# Minibinder variants against the bacterial iron donor protein CyaY

Target, CyaY: MMDEARYNQLVAAVFKRMLAAADAIDPDVLEAESTGDMLTLTARSREKCIVNTQRAVKQIWVAGQGQGIHFGYDEATGTWLDDKGRGLELFRFVAEVVHHISDVDFVYPS

Starting binder: SPKTPAEIMRDISEILLEYVKEGLAEKDKAKKEAIAKRGLADIVEYSKKENALELLKESAEPIVKVFAIFLGLDEKVLMAFAEEQMRKAQ

Backbone model:
């Protein structure tokens, strides 16, 4: 099982990258609010995408578009993949939710 | 065979989203709060049935925050309710 220090490092990197993507968007179109454990993206419509840590199981949970998807970190690929093997990847899924609720591209810095 | 912690958290998340959807359809804030409290009570009951109250205690804060954020409710009120439900379920 992944230790707490590594999980904290990986989660911090996820949130940093998503916050950087959100900073490029007018806050009247998409507003971001975060703690160390939760990132909330709010569209003009008041629809939301929540990115939430699940520390007890070392996963990230994303709630949006009436869906809740659990992502586990795959060490072999260095990516966060959905826990049901559907090929969903965390950053892509969040970008799809943001596009759906706000009609903007959620673009991650290199 | 018993469920894994990851399966339990997935089930909890599904219960949570069902109640969030119900609360979003409601316009009255007091009724939204009642819906969230019913959801928290159901999550505690599910967790007791699965012998997962310790797992829930570790995860309760983010669960409460999700209800509060989606439904525009007071996190402290919901957390106090969740803590009482978990205490009763022991």
């Amino acid at each position: 099982m992944m230790d707490e220090a590594r999980y904290n490092q990986l989660v911090a990197a996820v949130f940093k990258r998503m916050l950087a993507a959100a900073d490029a968007i007018d806050p009247d179109v998409l507003e971001a609010e975060s703690t160390g454990d939760m990132l909330t993206l709010t569209a003009r419509s008041r629809e939301k995408c929540i990115v939430n840590t699940q520390r007890a199981v070392k996963q990230i949970w994303v709630a949006g578009q009436g869906q809740g998807i659990h992502f586990g970190y795959d060490e072999a690929t260095g990516t966060w993949l959905d826990d049901k093997g559907r090929g969903l990847e965390l950053f892509r899924f969040v970008a799809e939710v943001v596009h759906h609720i706000s009609d903007v591209d959620f673009v991650y810095p290199s | 065979s018993p469920k894994t912690p990851a399966e339990i958290m997935r089930d909890i998340s599904e219960i949570l989203l069902e109640y969030v959807k119900e609360g979003l359809a409601e316009k009255d804030k007091a009724k939204k709060e009642a819906i969230a409290k019913r959801g928290l009570a159901d999550i505690v009951e599910y967790s007791k049935k699965e012998n997962a109250l310790e797992l829930l205690k570790e995860s309760a804060e983010p669960i409460v925050k999700v209800f509060a954020i989606f439904l525009g409710l007071d996190e402290k009120v919901l957390m106090a309710f969740a803590e009482e439900q978990m205490r009763k379920a022991q």

All structures and binding effects described here were computed, and none was measured.

## p.Met9Ser and p.Ile69Asp

With p.Met9Ser and p.Ile69Asp, predicted target affinity was far lower than for the template (the best design so far, here the starting binder). In binder helix 1, Met9 had rested against target Gln54 and Val57; serine kept the Val57 contact and hydrogen-bonded to Gln54. In helix 3, Ile69 had covered target Lys48 and Ile50, whereas aspartate left both for a hydrogen bond to Thr40. The polar contacts probably could not repay the lost nonpolar packing, though neither swap was tested alone. Both were dropped.

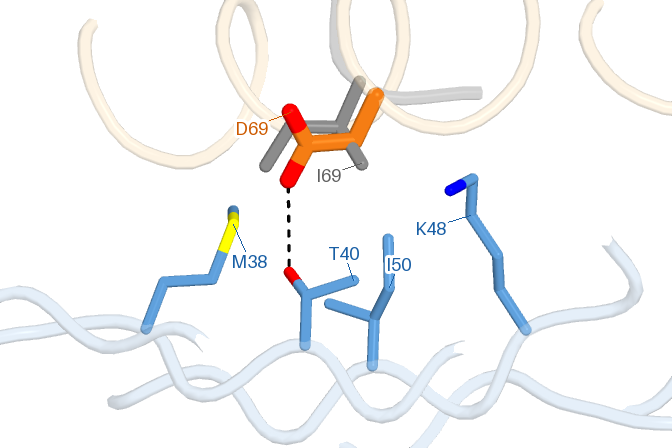
Binder p.Ile69Asp, with the old side chain in gray, the new one in orange, and target Met38, Thr40, Lys48 and Ile50 in blue. Dashes in these pictures mark polar contacts in a single prediction; the discussion ignores those that don't recur across predictions.

## p.Leu17Trp and p.Pro62His

Versus the template, the variant with p.Leu17Trp and p.Pro62His was predicted to be the weaker binder. Leu17, in binder helix 1, had touched target Trp61 and Gln67. Tryptophan left Trp61, spread over Ala63, Gly64, Gly66 and Gln67, and hydrogen-bonded to the Gly66 backbone. In helix 3, Pro62 had only grazed target Met38, Asn52 and Thr53, while histidine pressed against Asp37, Asn52 and Thr53 and bonded to the Thr53 backbone. Binder Glu14 also gained a salt bridge to target Lys84. Despite these additions, one or both rings may have been too bulky, and the template was retained.

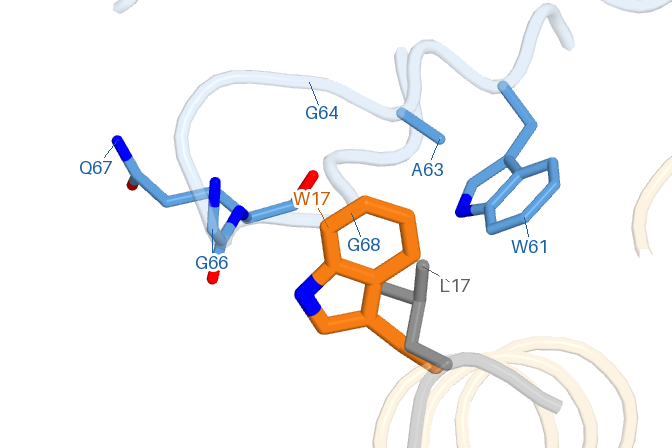
Binder p.Leu17Trp with target Trp61, Ala63, Gly64, Gly66, Gln67 and Gly68.

## p.Met9Leu

Introduced into the binder, p.Met9Leu roughly conserved the predicted affinity. Leucine lay against target Gln54 and Val57 as methionine had, suggesting that another nonpolar side chain of similar size could do the same job. The template kept Met9.

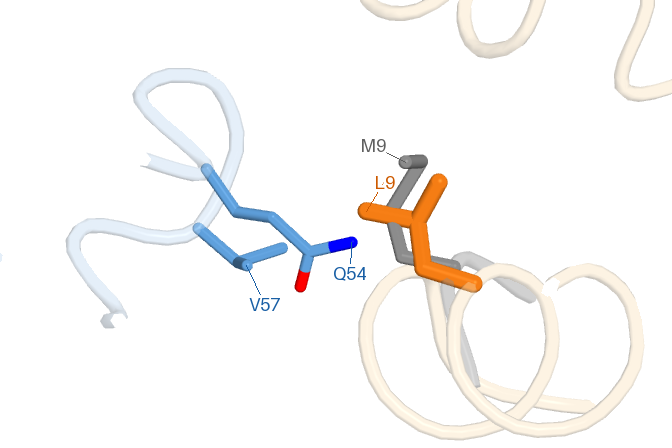
Binder p.Met9Leu with target Gln54 and Val57.

## p.Leu17Phe and p.Lys65Arg

When p.Leu17Phe and p.Lys65Arg were applied, modelled binding weakened. Phenylalanine kept leucine's contact with target Gln67 but traded Trp61 for Ala63, Gly66 and Gly68. In helix 3, arginine leaned on target Met38 just as lysine had. Elsewhere, target Trp61 lost binder Ser13 and gained binder Ile63, and binder Glu14 formed a salt bridge with target Lys84. The rearrangement around the new ring was a plausible cause, although the arginine could have contributed. Neither swap was kept.

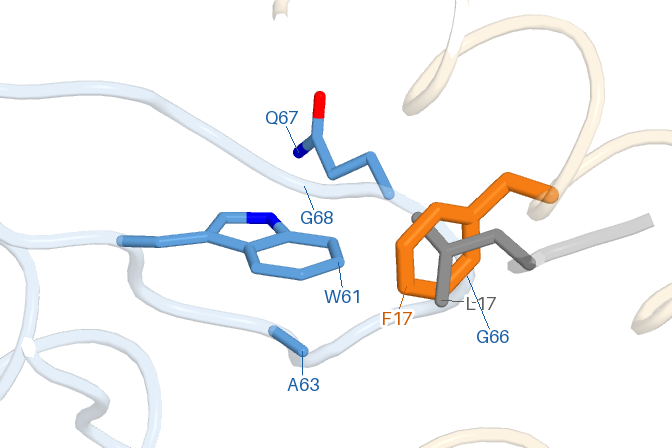
Binder p.Leu17Phe with target Trp61, Ala63, Gly66, Gln67 and Gly68.

## p.Ala6Lys and p.Pro62Val

After p.Ala6Lys and p.Pro62Val, predicted affinity for the target improved. Ala6, in binder helix 1, had scarcely reached target Val57 and Gln59, and the longer lysine settled against both. Valine replaced proline's faint contacts with firmer packing against target Asn52. Lysine's hydrocarbon stretch may have added useful coverage, or removing proline may have eased helix 3, but the effects were not separated. Both swaps entered the template.

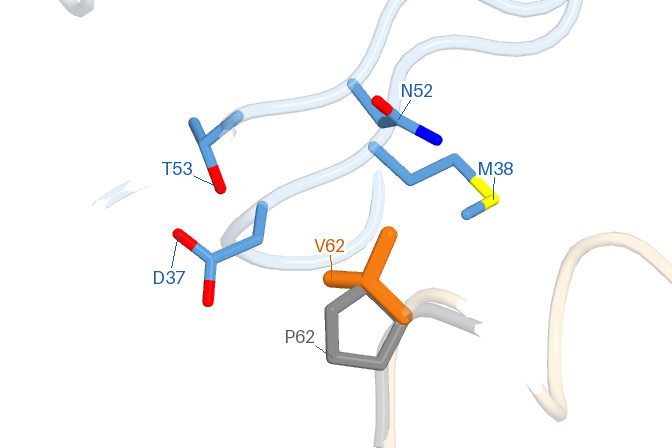
Binder p.Pro62Val with target Asp37, Met38, Asn52 and Thr53.

## p.Arg10Phe and p.Leu17Phe

Together, p.Arg10Phe and p.Leu17Phe greatly weakened predicted binding. Arg10, in binder helix 1, had formed a salt bridge with target Asp83 while lying against the like-charged Lys84. Phenylalanine touched His70 and Lys84 but could not pair with the aspartate. At binder position 17, contact moved from target Gly66 and Gln67 to Ala63, Gln67 and Gly68.

Binder Lys6 also lost target Gln59, binder Leu16 lost target Trp61, and binder Lys21 lost its hydrogen bond to the target Gly66 backbone. In return, binder Met9 reached target Trp61 and binder Ser59 bonded to target Gln54. The missing salt bridge and disturbed helix 1 contacts probably outweighed those gains. The variant was set aside.

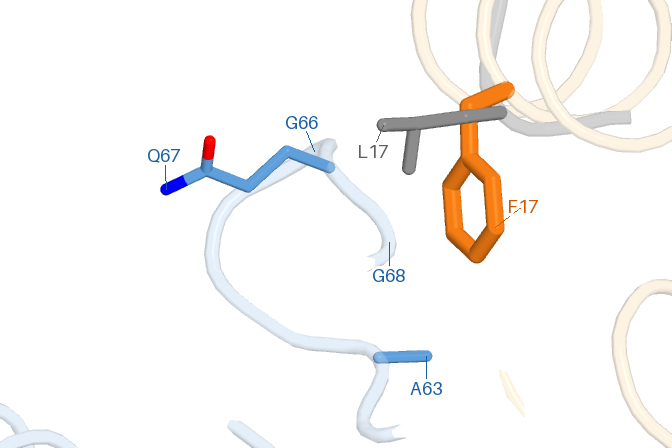
Binder p.Leu17Phe with target Ala63, Gly66, Gln67 and Gly68.

## p.Leu17Phe and p.Lys21Asp

For the variant combining p.Leu17Phe and p.Lys21Asp, computed affinity was far lower than the template's. Binder Lys21, in helix 1, had rested on target Gly66 and hydrogen-bonded to its backbone. Aspartate, which is shorter and cannot donate such a bond, found no lasting partner. Phenylalanine added target Ala63 and Gly68 to leucine's contacts, while binder Leu16 and Val66 both lost target Trp61. Binder Met9 and Ser59 again gained target Trp61 and Gln54, respectively, which apparently did not compensate. Both swaps were discarded.

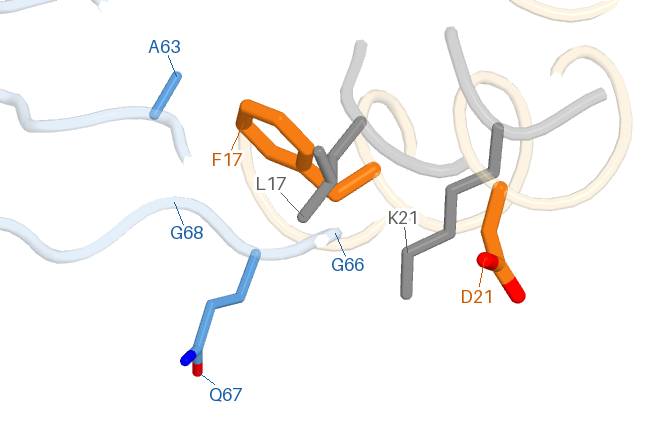
Binder p.Leu17Phe and p.Lys21Asp with target Ala63, Gly66, Gln67 and Gly68.

## p.Val62Gly

Versus the template, the p.Val62Gly variant was predicted to be the stronger binder. Valine had sat against target Asn52, whereas glycine only skimmed Met38 and Asn52, so the local contacts did not explain the gain. Binder Met9 did pick up target Gln54, and removing the side chain may have let the helices settle more comfortably on the target's sheet. Gly62 was carried forward.

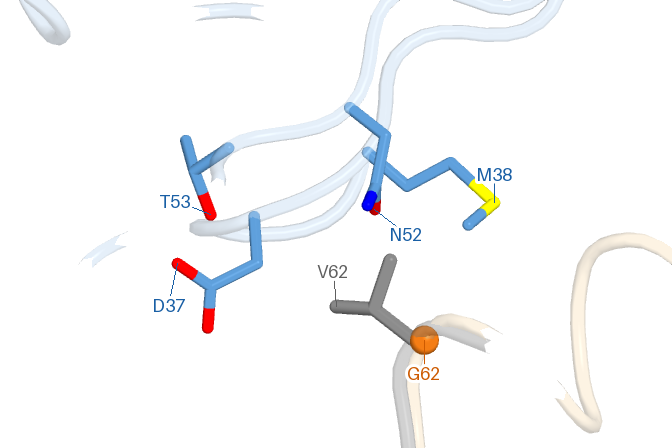
Binder p.Val62Gly with target Asp37, Met38, Asn52 and Thr53.

## p.Ser13Asn and p.Glu14Asp

Introduced together into binder helix 1, p.Ser13Asn and p.Glu14Asp improved the predicted affinity. Serine had hydrogen-bonded to target Gln54 and His70 and touched Trp61. Asparagine preserved all of this and also lay against His70. Glu14 had been at the fringe of target Lys84, and the shorter aspartate made no persistent contact. A fuller polar fit at position 13 was a reasonable explanation, though neither swap was isolated. Both joined the template.

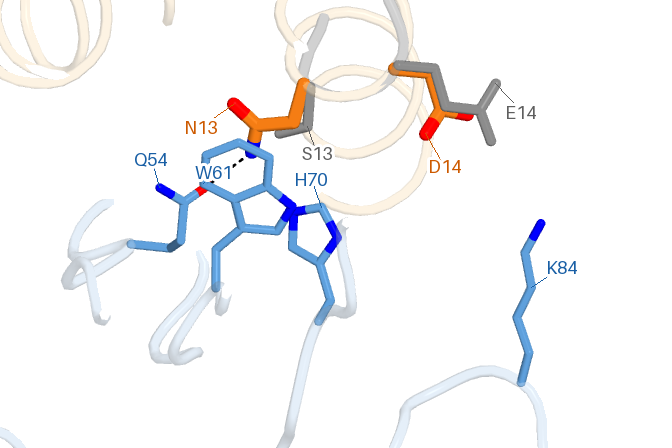
Binder p.Ser13Asn and p.Glu14Asp with target Gln54, Trp61, His70 and Lys84.

## p.Glu58Lys

When p.Glu58Lys was applied, modelled binding stayed about the same. Glu58, in binder helix 3, had only brushed target Ala56, and lysine held no stable contact. The position was probably too peripheral for charge reversal to matter, and the template kept glutamate.

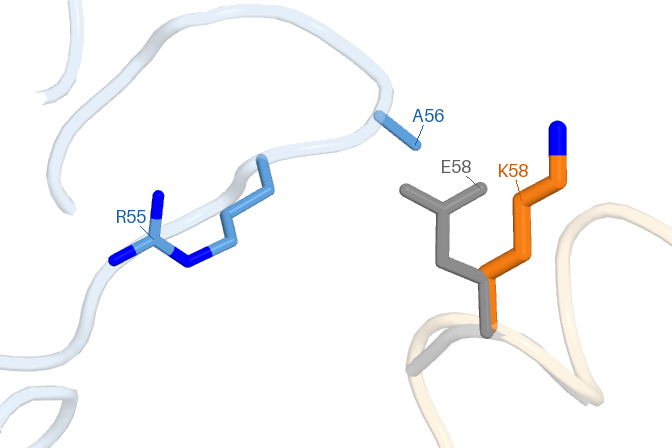
Binder p.Glu58Lys with target Arg55 and Ala56.

## p.Gln85Arg

After p.Gln85Arg, predicted affinity was essentially unchanged. Neither side chain at this site in binder helix 4 engaged the target, so the added charge presumably had nothing to act on. The swap was not adopted.

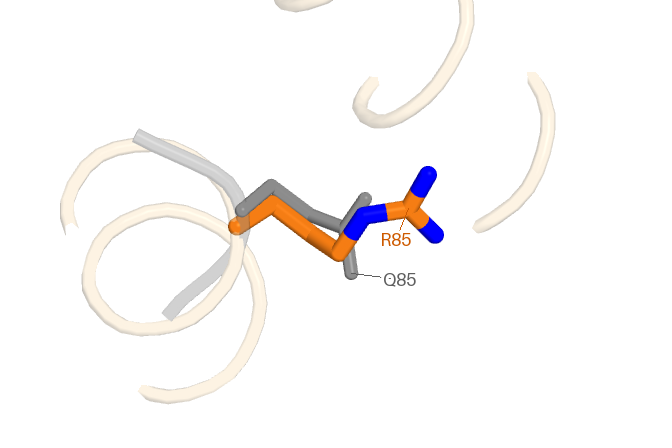
Binder p.Gln85Arg, with no target residue near enough to be drawn.

## p.Pro5Ala

The p.Pro5Ala swap left predicted binding much as it was. Near the start of binder helix 1, proline and alanine alike made only glancing contact with target Val57, so there was probably little to gain or lose. Pro5 stayed in the template.

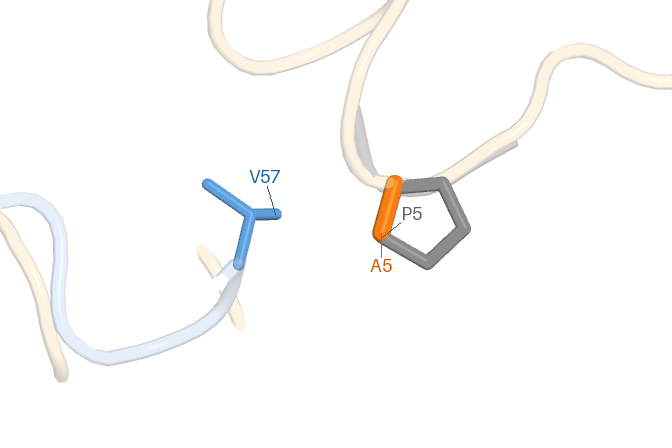
Binder p.Pro5Ala with target Val57.

## p.Ser1Gly and p.Glu58Gln

With p.Ser1Gly and p.Glu58Gln, computed affinity was similar to the template's. Position 1, in the binder's terminal loop, had no lasting target contact in either form. Glutamine skimmed target Ala56 as glutamate had, again suggesting that the charge at binder position 58 mattered little. Neither swap was carried forward.

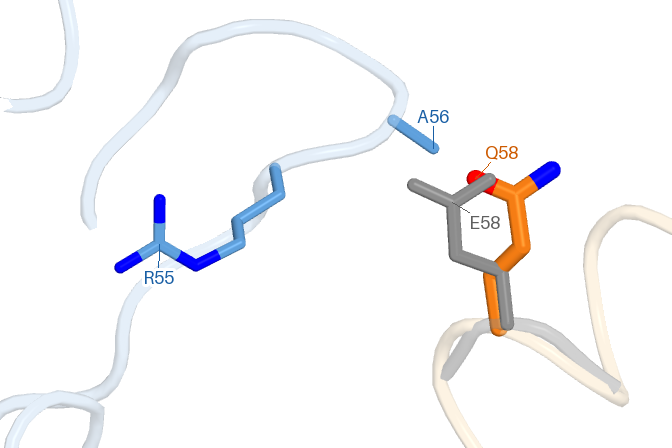
Binder p.Glu58Gln with target Arg55 and Ala56.

## p.Met9Leu and p.Val66Leu

Versus the template, the variant with p.Met9Leu and p.Val66Leu was expected to bind more weakly. Leu9 kept methionine's contact with target Val57. Val66, in binder helix 3, had nestled against target Ile50 and Trp61, and leucine extended to Met38 as well. Binder Leu17 gained target Trp61, but binder Phe70 lost target Lys48. Because p.Met9Leu alone had been neutral on an earlier template, crowding at position 66 was the likelier cause. The template was unchanged.

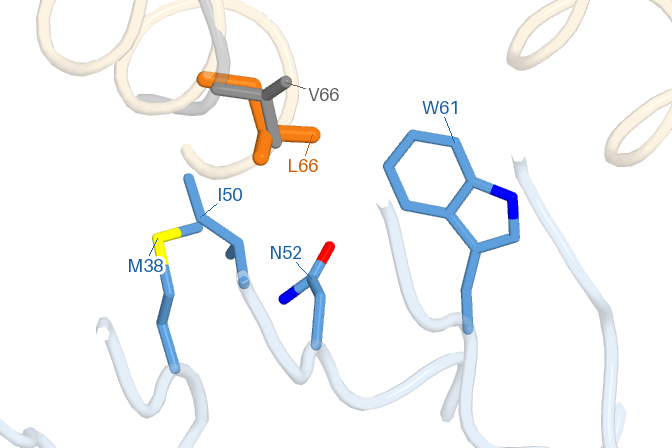
Binder p.Val66Leu with target Met38, Ile50, Asn52 and Trp61.

## p.Glu58Leu

Introduced into the binder, p.Glu58Leu gave about the same predicted affinity. Leucine lost glutamate's marginal contact with target Ala56 and apparently found no nonpolar surface to cover. Glu58 was retained.

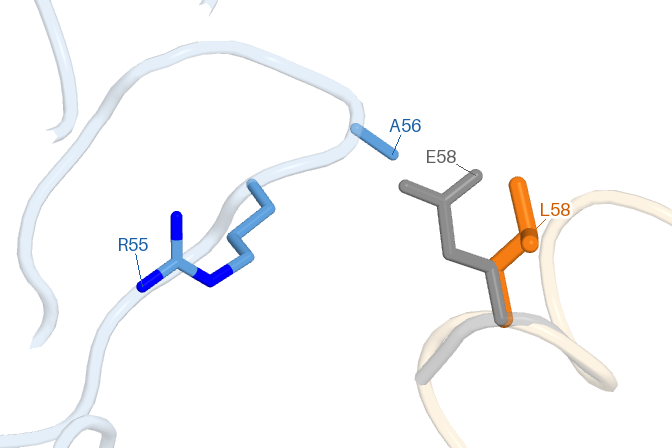
Binder p.Glu58Leu with target Arg55 and Ala56.

## p.Asn13His and p.Val66Met

When p.Asn13His and p.Val66Met were applied, predicted binding weakened. Histidine kept asparagine's packing against target Trp61 and His70 and the hydrogen bond to His70, but touched Gln54 without bonding to it. Methionine added target Met38 to valine's contacts with Ile50 and Trp61. Binder Leu17 gained target Trp61, and binder Met9 lost target Val57. Either the missing hydrogen bond or the longer side chain at position 66 could have been responsible, and neither swap was kept.

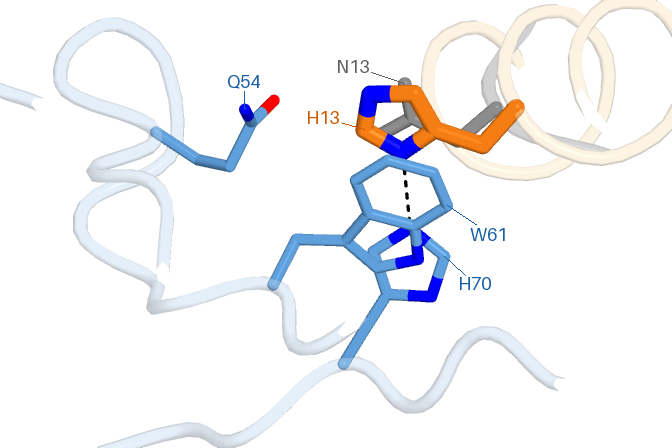
Binder p.Asn13His with target Gln54, Trp61 and His70.

## p.Asn13His

After p.Asn13His alone, predicted affinity was about unchanged. Histidine again bonded to target His70 and lay against Gln54, Trp61 and His70, with the same shifts at binder Leu17 and Met9. The new packing may have offset the lost hydrogen bond to Gln54. This pointed to p.Val66Met as the main liability in the preceding variant. The template kept Asn13.

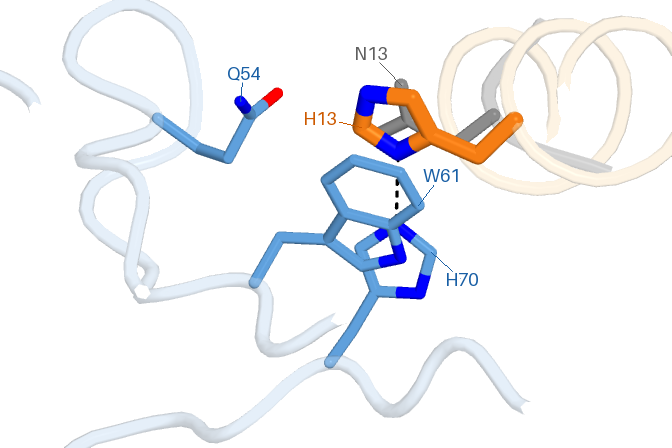
Binder p.Asn13His beside target Gln54, Trp61 and His70.

## Combined swaps: p.Ala6Lys, p.Ser13Asn, p.Glu14Asp and p.Pro62Gly

The best design overall carried these four swaps, with position 62 reaching glycine by way of valine. It was predicted to bind far better than the starting binder, and its interface was modelled with confidence.

Final binder: SPKTPKEIMRDINDILLEYVKEGLAEKDKAKKEAIAKRGLADIVEYSKKENALELLKESAEGIVKVFAIFLGLDEKVLMAFAEEQMRKAQ

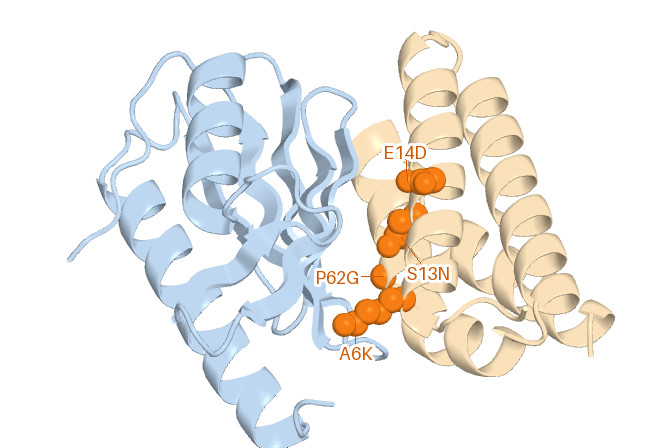
The whole final complex, with the target in pale blue, the binder in pale orange and the side chains that differ from the start as orange spheres.

## What CyaY wanted from a binder

The predictions favored an interface carried by binder helices 1 and 3, lying across the target's strands and adjoining loops. On helix 1, the preferred design had Lys6 reaching target Val57 and Gln59, a nonpolar residue at position 9 beside target Val57, and Leu16 on target Trp61. Its polar anchors were Arg10, paired with target Asp83, and asparagine at position 13, bonded to target Gln54 and His70; histidine served about as well there. Binder Leu17 and Lys21 met target Gln67 and Gly66.

On helix 3, the predictions favored glycine over valine at position 62, and a compact valine at 66 against target Ile50 and Trp61. The nonpolar binder residues Ile69 and Phe70 covered target Lys48 and Ile50, while binder Lys65 lay on target Met38. Swaps at binder positions 1, 5, 58 and 85 made little difference.

The predictions disfavored variants with aromatic rings at binder position 17, histidine at 62 or longer side chains at 66, even though these touched more of the target. The largest predicted losses came when Arg10 or Lys21 was replaced alongside p.Leu17Phe, or when Met9 and Ile69 both became short and polar. All of these losses came from paired swaps, so the share of each remained an inference.